Scientist: The starting design is a nanobody against a yeast cell wall synthesis Kre9/Knh1-like N-terminal domain-containing protein from Omphalotaceae.

Target: MYLPSILATLALGASLVASLTLDTPAGNLVAGGSFDIDWQSRANDPTAFTLFLLDANNLPFGLEADFGEVQTSSGSVTVTLPDDLQTKSYVLRAVNSSNVDFVYASSAAFTITAA

Nanobody: EVQLVESGGGVVQPGGSLRLSCAASGFTFSTSSVYWYRQAAGIERELIASIRYNGNTYYVDSVKGRFTISRDNSENTMYLQMNSLRAEDTGLYYCAAAPKEGTYFRIAYWGQGTLVTVSS

The predicted pose of the binder on its target:
């Protein structure tokens, strides 16, 4: 599995071209609740991507929810969490909708509490 | 009542082929994401292939080029064509389905599994 990256060094003096980044959810997320997933994008990022919720301790196979494809230009989507999630650590990933092995961005780990 | 029923497992020699079927009922199959998982003895169940709600397929590296997942929505059936089988493909093969739940897809249904044994 690959993260998209912009390779640049200070020795070359080139500015890094930022790629898609997912904000790490904050606050007290609870199974069955709703929250906003936010991201930051640049003009050359893909026009759409798929959002996954994964078990942070079973990457990359621990798919807990597939929130489907979103338009990059939206910058945000409101989702409802499955109501049967266990209290544990999760990550969000933005992936290519046609090749889900291709990861555009991953959040840091965060906790969702069981309902 | 929701059901997923796997069939097609059996004993096969290395290099052989098997075709697994997963017959679905009791939910809207055509709009669901569908998955094949494999569980070898002493190991947690692992995803090996899927067809998502949008029709896109996924394969883990260990099966790419050897396995083909497909679905027939008119028959509510998913298939896994397994070619060039290896001893490490031995395990219990489960189908799973993720119907749409509001804003997300999440596996809600599992079959009971069909056993594949690859041995000489």
């Amino acid at each position: 599995m690959y993260l998209p990256s912009i390779l640049a060094t200070l020795a070359l003096g080139a500015s890094l071209v930022a790629s898609l980044t997912l904000d790490t959810p904050a606050g007290n997320l609870v199974a069955g609740g709703s929250f906003d997933i936010d991201w930051q994008s640049r003009a050359n990022d893909p026009t759409a991507f798929t959002l996954f919720l994964l078990d942070a301790n079973n990457l990359p196979f621990g798919l807990e929810a597939d929130f489907g494809e979103v338009q990059t230009s939206s910058g945000s989507v409101t989702v409802t969490l499955p109501d049967d999630l266990q209290t544990k650590s999760y990550v969000l990933r933005a992936v290519n909708s046609s090749n889900v092995d291709f990861v555009y961005a991953s959040s840091a780990a965060f906790t969702i509490t069981a309902a | 009542e929701v059901q997923l029923v796997e069939s097609g497992g059996g004993v096969v020699q290395p290099g052989g082929s098997l075709r697994l079927s997963c017959a679905a009922s009791g939910f809207t199959f055509s709009t669901s994401s569908v998955y094949w998982y494999r569980q070898a003895a002493g190991i947690e169940r692992e995803l090996i292939a899927s067809i998502r709600y949008n029709g896109n397929t996924y394969y883990v590296d260990s099966v790419k080029g050897r396995f083909t997942i497909s679905r027939d929505n008119s028959e509510n059936t998913m298939y896994l064509q397994m070619n060039s089988l290896r001893a490490e493909d031995t395990g219990l093969y489960y189908c799973a389905a993720a119907p749409k739940e509001g804003t997300y897809f999440r596996i809600a249904y599992w079959g009971q599994g069909t056993l594949v044994t690859v041995s000489s």

How does it sit?

Colleague: Its CDR2 and CDR3 loops meet target strands and loops bearing the acidic Glu64, Asp66, Asp84 and Asp101, with framework residues contributing too. All structures and outcomes here come from computation, not experiment. Numbering is sequential along each chain. Each design alters the best nanobody so far, the template.

Scientist: Does binding get worse or better with p.Arg52Phe?

Colleague: Far worse, the prediction says. Arg52, in CDR2, forms a salt bridge with target Asp66. Phenylalanine cannot, and this design has no reliable pose.

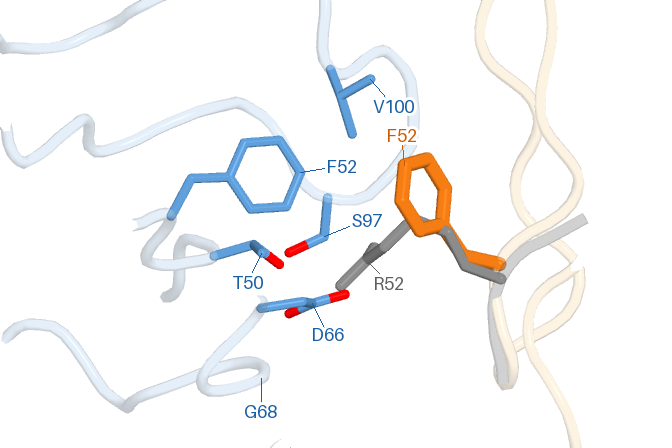
Binder p.Arg52Phe near target Phe52 and Asp66, with the old side chain gray, the new orange and target residues blue. Only one of the repeated predictions is pictured each time, with dashes for its possible hydrogen bonds; the text goes by what most predictions agree on, which may be fewer bonds.

Scientist: Is binding increased, decreased or unchanged by p.Arg52Thr?

Colleague: Greatly decreased, as modelled. Short, neutral threonine also gives up the bridge to target Asp66, which may be why no clear pose emerges.

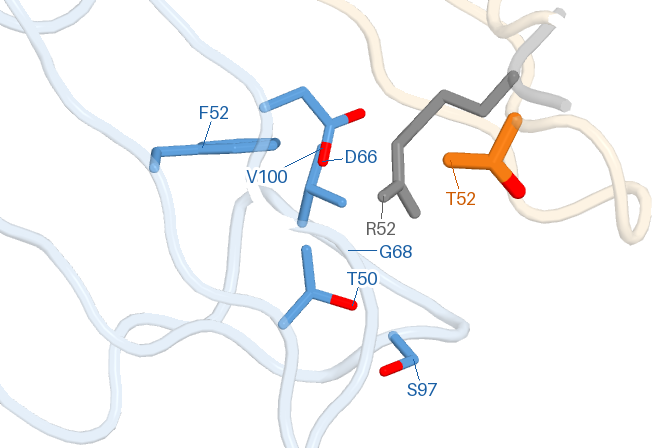
Binder p.Arg52Thr near target Phe52, Asp66 and Val100.

Scientist: What verdict would you give p.Tyr53Val with p.Arg106Ile?

Colleague: Unfavourable; predicted binding drops sharply. CDR2's Tyr53 rests against target Gly68 and hydrogen-bonds to the target backbone at Glu69. CDR3's Arg106 pairs with target Glu64 and Asp84. The design's placement is uncertain, and I cannot divide the blame.

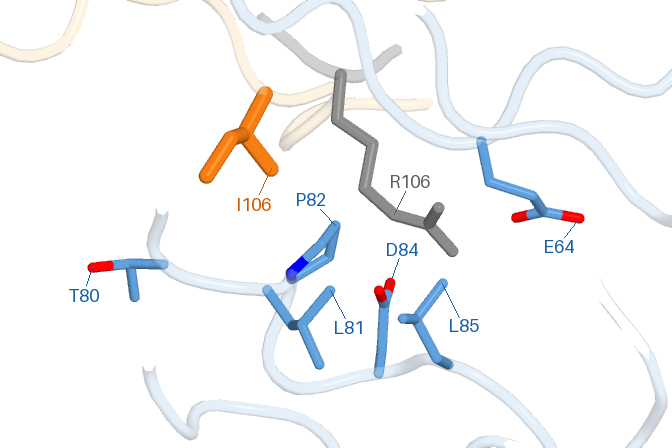
Binder p.Arg106Ile near target Glu64, Pro82 and Asp84.

Scientist: How does p.Arg106Phe alone compare with the template?

Colleague: It is expected to bind much more weakly. Besides its salt bridges, Arg106 touches target Pro82 and hydrogen-bonds to target Glu64's backbone. Phenylalanine offers bulk without charge or hydrogen bonding, probably a poor match for this acidic patch.

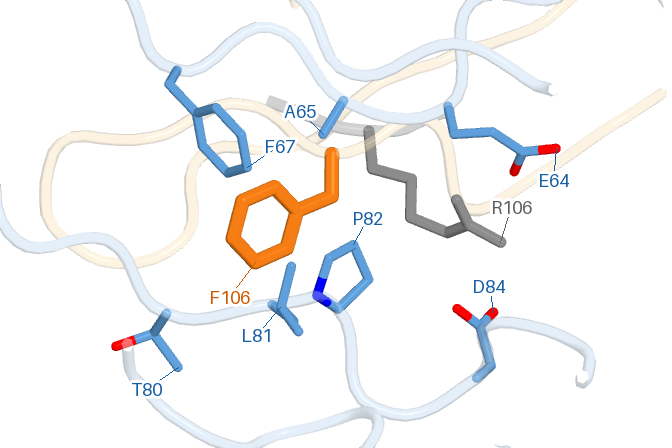
Binder p.Arg106Phe near target Glu64, Pro82 and Asp84.

Scientist: Is p.Phe105Ala beneficial, detrimental or neutral?

Colleague: Strongly detrimental, by prediction. CDR3's Phe105 makes a backbone-to-backbone hydrogen bond with target Asp66. Alanine could too, so that contact doesn't explain the loss. Perhaps the large side chain supports the loop's shape.

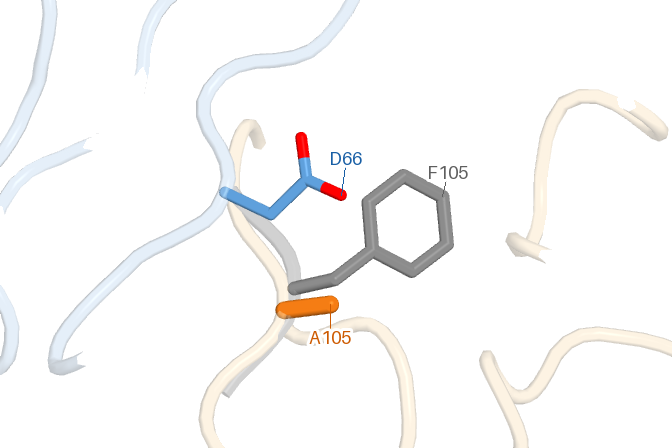
Binder p.Phe105Ala beside target Asp66.

Scientist: Should I expect p.Asn56Arg to leave binding intact or change it?

Colleague: Expect a change for the worse. CDR2's Asn56 hydrogen-bonds to target Ser97's backbone and lies against Ser98. Arginine instead touches target Ser97, hydrogen-bonds to Ser98 and forms a salt bridge with Glu69. These apparently don't make up for the compact amide's backbone bond.

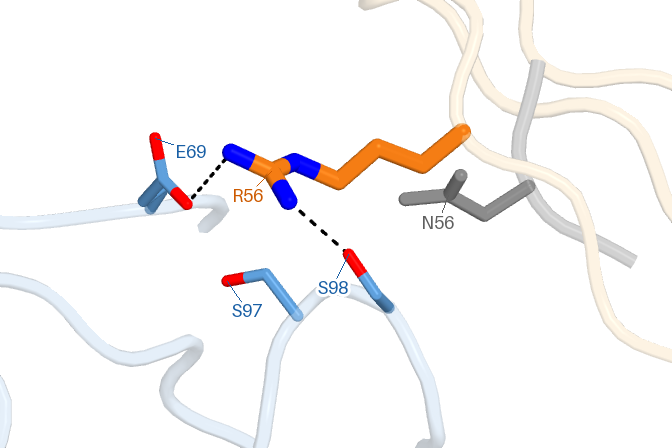
Binder p.Asn56Arg near target Glu69, Ser97 and Ser98.

Scientist: Is binding worse or better with p.Tyr58Trp?

Colleague: Far better, as computed, and this becomes the template. CDR2's Tyr58 lies against target Val100 and Asp101. Tryptophan keeps the valine contact and hydrogen-bonds to the aspartate, so a broad ring with an NH donor seems to suit this loop. Binder Arg52 also gains a hydrogen bond to target Ser97's backbone.

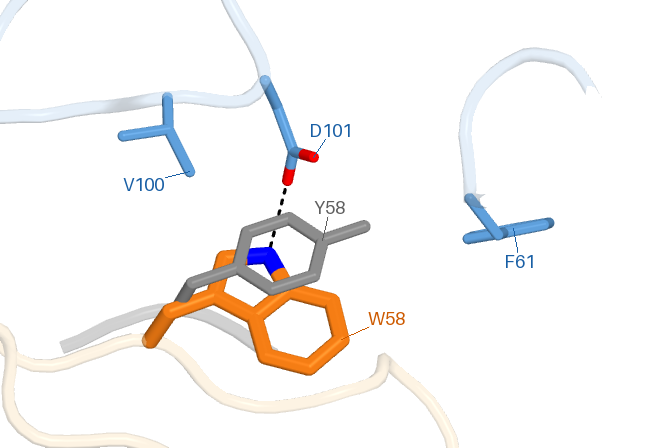
Binder p.Tyr58Trp near target Phe61, Val100 and Asp101.

Scientist: How would you classify binding after p.Asn54Gln?

Colleague: Sharply decreased in the prediction. CDR2's Asn54 only grazes target Ser97, and the longer amide yields no dependable pose. The contacts don't explain so large an effect.

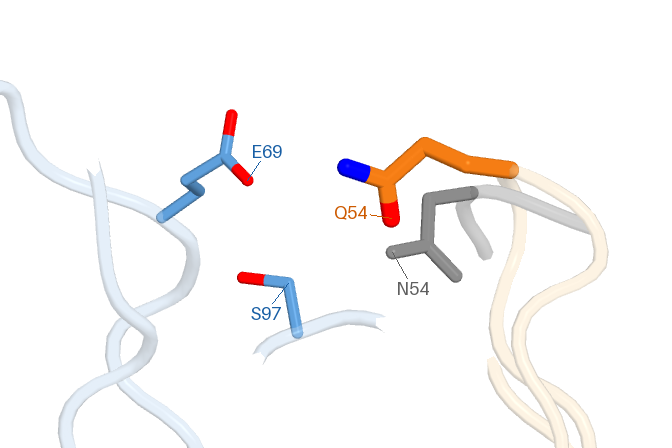
Binder p.Asn54Gln near target Glu69 and Ser97.

Scientist: Your verdict on p.Arg106Met?

Colleague: Unfavourable; modelled binding falls steeply. Methionine is long and flexible like arginine but cannot form salt bridges with target Glu64 and Asp84, again suggesting that charge matters.

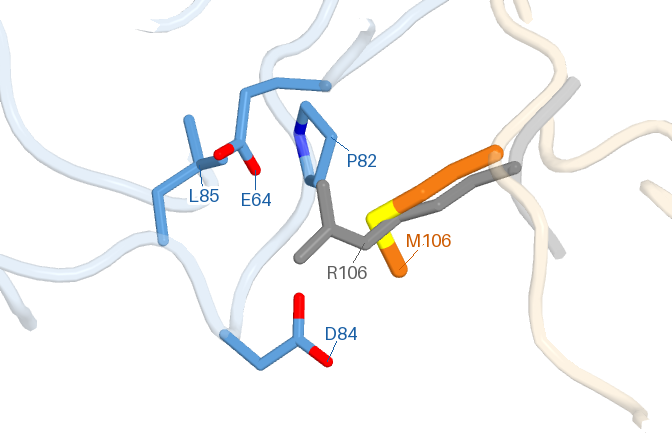
Binder p.Arg106Met near target Glu64, Pro82 and Asp84.

Scientist: How does p.Arg52Phe with p.Glu101Arg compare with the template?

Colleague: It is predicted to bind more tightly, and both substitutions carry forward. Binder position 52 loses its bonds to target Asp66 and Ser97, keeps touching target Val100 and now meets the target's own Phe52. Binder position 101, in CDR3, makes no lasting contact before or after. Binder Asp61 comes near target Asp101, a possible repulsion.

Scientist: Which substitution accounts for that?

Colleague: I can't tell. Alone, p.Arg52Phe fares far worse in the starting design, but here both Trp58 and Arg101 accompany it in the binder. The charge reversal might suit an acidic target from a distance.

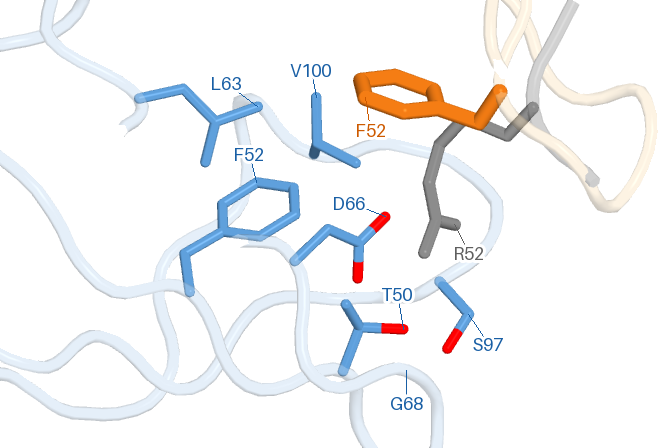
Binder p.Arg52Phe near target Phe52, Asp66 and Val100.

Scientist: Which label fits p.Thr103Ser?

Colleague: Neutral, as predicted, so the template stays. CDR3's Thr103 only brushes target Asp66, Phe67, Val79 and Thr80 in this template. Serine hydrogen-bonds to target Thr80's backbone, and either small hydroxyl residue seems adequate.

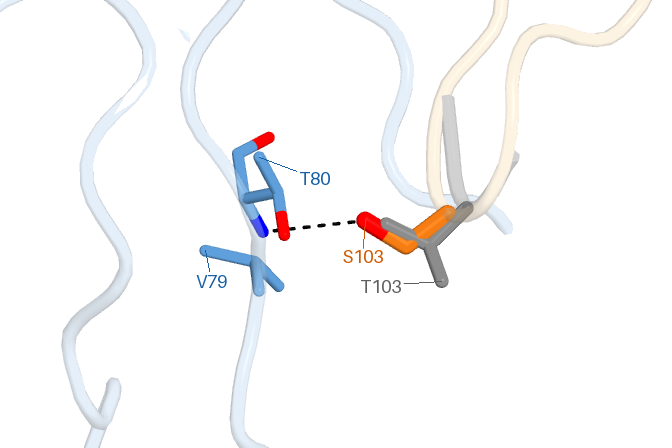
Binder p.Thr103Ser near target Val79 and Thr80.

Scientist: Does p.Phe105Lys leave binding intact or change it?

Colleague: It changes predicted binding much for the worse. In this template Phe105 leans on target Asp66 as well as bonding to its backbone. Lysine gives no trustworthy pose, so positive charge beside that acid appears insufficient.

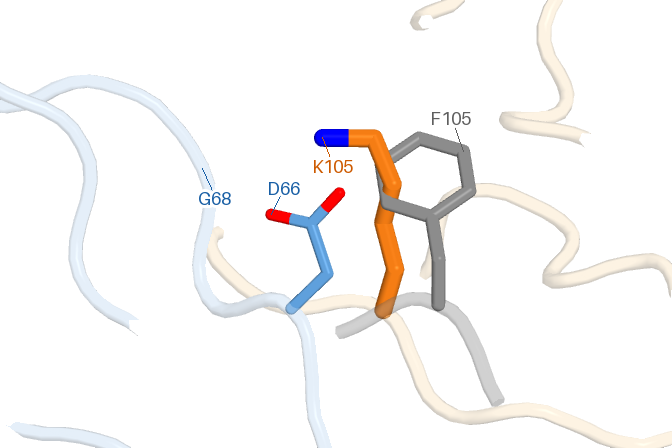
Binder p.Phe105Lys near target Asp66 and Gly68.

Scientist: Worse or better with p.Tyr59Lys and p.Tyr104Val together?

Colleague: Far worse, by computation. CDR2's Tyr59 scarcely reaches target Asp101, whereas CDR3's Tyr104 nestles against target Phe67, Thr80 and Pro82. Losing the latter ring is a plausible cause, but the pose is uncertain and neither substitution is isolated.

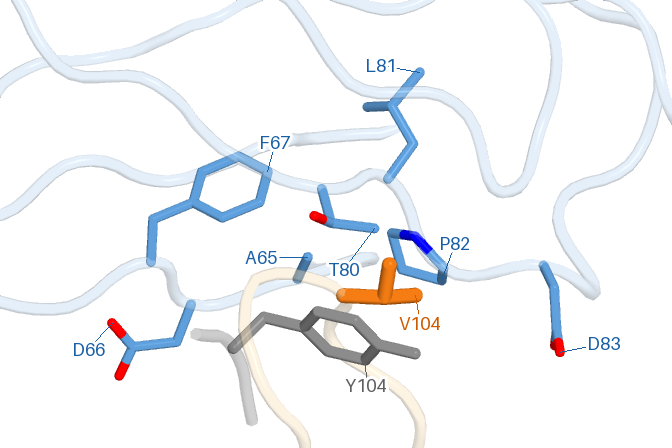
Binder p.Tyr104Val, laid onto the template's pose, near target Phe67, Thr80 and Pro82.

Scientist: Classify binding for p.Asn54Tyr with p.Arg106Tyr.

Colleague: Greatly decreased, as modelled. A bulky ring replaces Asn54 beside target Ser97, and Tyr106 lacks the charge to pair with target Glu64 and Asp84. No convincing pose results. Both binder positions are sensitive individually, so either could be responsible.

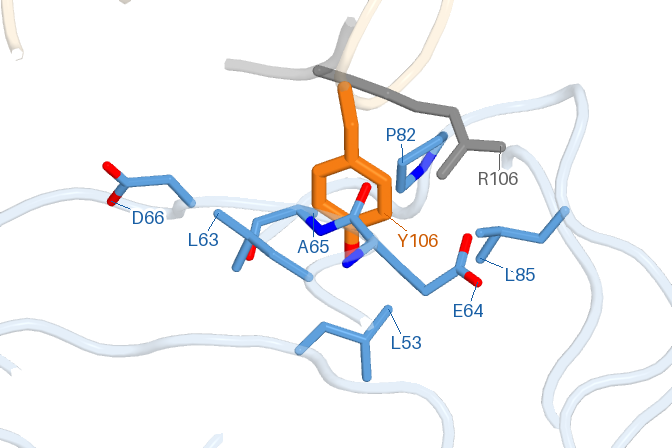
Binder p.Arg106Tyr, laid onto the template's pose, near target Glu64 and Pro82.

Scientist: What verdict does p.Tyr104Arg get?

Colleague: Unfavourable; computed binding falls a long way. The surface at target Phe67, Thr80 and Pro82 is largely nonpolar, and probably accommodates an aromatic ring better than a charged group.

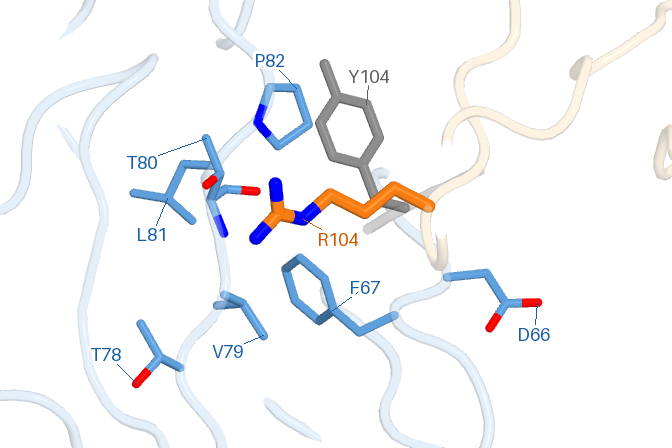
Binder p.Tyr104Arg, laid onto the template's pose, near target Phe67, Thr80 and Pro82.

Scientist: How does the p.Phe105Arg design bind?

Colleague: About as the template does, by prediction, so it isn't carried forward. Arginine keeps the backbone bond to target Asp66 but not the packing. Binder Thr103 and Tyr104 gain contact with target Val79 and Leu81 respectively, while binder Tyr53 leaves target Gly68, and binder Asp61 no longer crowds target Asp101. These shifts may cancel.

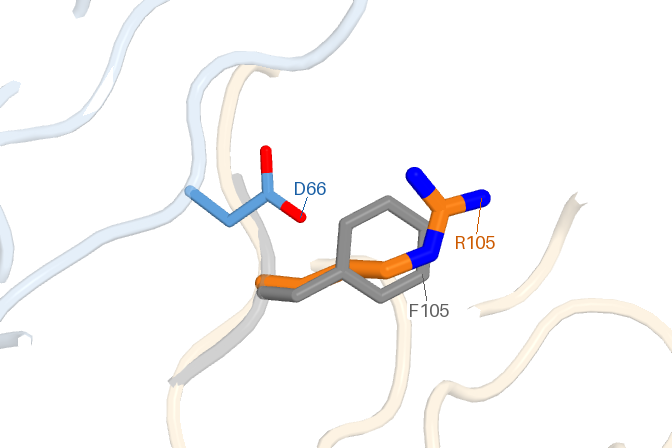
Binder p.Phe105Arg beside target Asp66.

Scientist: Choose a label for p.Thr103Pro.

Colleague: Detrimental, the prediction says. Like threonine, proline only skims the target. However, binder Tyr53 loses its contacts with target Gly68 and Glu69, and binder Phe105 stops leaning on target Asp66, though binder Leu47 now meets target Phe61. Proline's rigid backbone may shift how the nanobody sits.

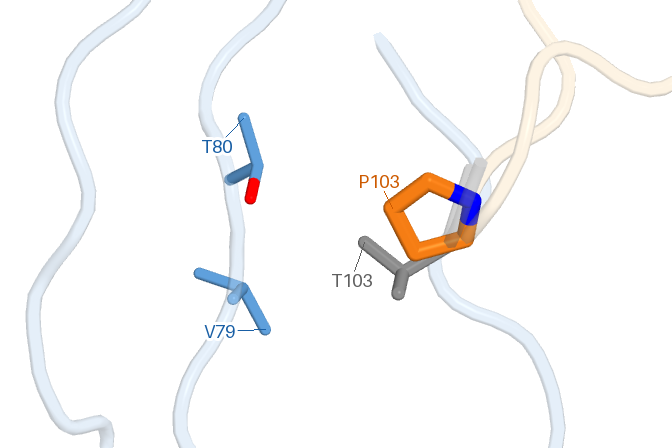
Binder p.Thr103Pro near target Val79 and Thr80.

Scientist: Should I expect p.Phe105Trp to leave binding intact or change it?

Colleague: Expect a change for the better; it becomes the template. Tryptophan keeps both the backbone bond and the packing at target Asp66, so the contacts alone don't explain the gain. Its broader ring may cover that spot more fully.

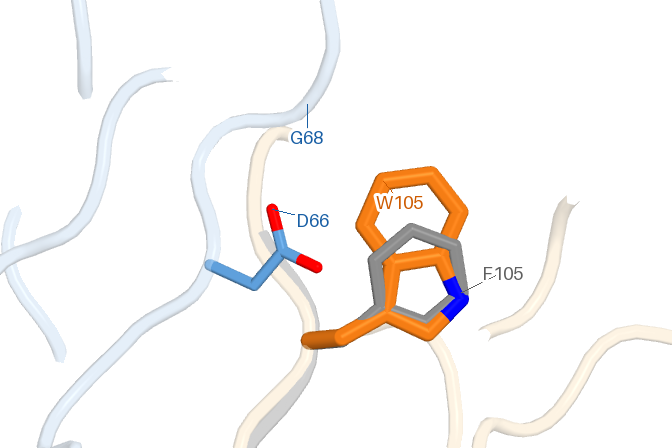
Binder p.Phe105Trp near target Asp66 and Gly68.

Scientist: Which design ranks best overall?

Colleague: The one with p.Arg52Phe, p.Tyr58Trp, p.Glu101Arg and p.Phe105Trp. Its predicted binding is far better than the starting design's, and its interface is modelled with confidence.

Its sequence: EVQLVESGGGVVQPGGSLRLSCAASGFTFSTSSVYWYRQAAGIERELIASIFYNGNTWYVDSVKGRFTISRDNSENTMYLQMNSLRAEDTGLYYCAAAPKRGTYWRIAYWGQGTLVTVSS

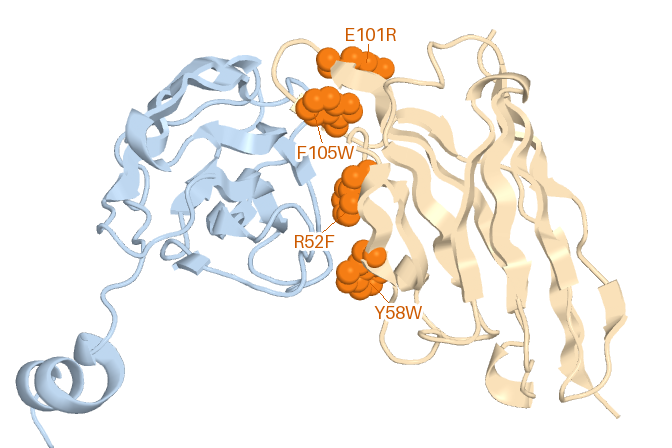
The whole final complex, target pale blue and binder pale orange, with side chains that differ from the start as orange spheres.

Scientist: What does this target want from a binder?

Colleague: In CDR3, the predictions favour Arg106 against target Glu64 and Asp84, and Tyr104 against target Phe67, Thr80 and Pro82. Binder position 105, beside target Asp66, seems to want a large side chain with a flat group: tryptophan leads, with phenylalanine and arginine about level behind it. Threonine or serine serves at 103.

In CDR2, they favour Trp58 against target Phe61, Val100 and Asp101, and asparagines at 54 and 56. Binder Phe52, on target Phe52 and Val100, is supported only alongside the binder's Trp58 and Arg101. Binder Tyr53, Val60 and Lys64 also contact the target, but none is varied alone.

In the binder, the predictions argue against uncharged replacements at 106, alanine or lysine at 105, arginine at 56 or 104, proline at 103, glutamine at 54 and threonine at 52. Although the site is acidic, adding positive charge next to an acid is no guarantee of better predicted binding.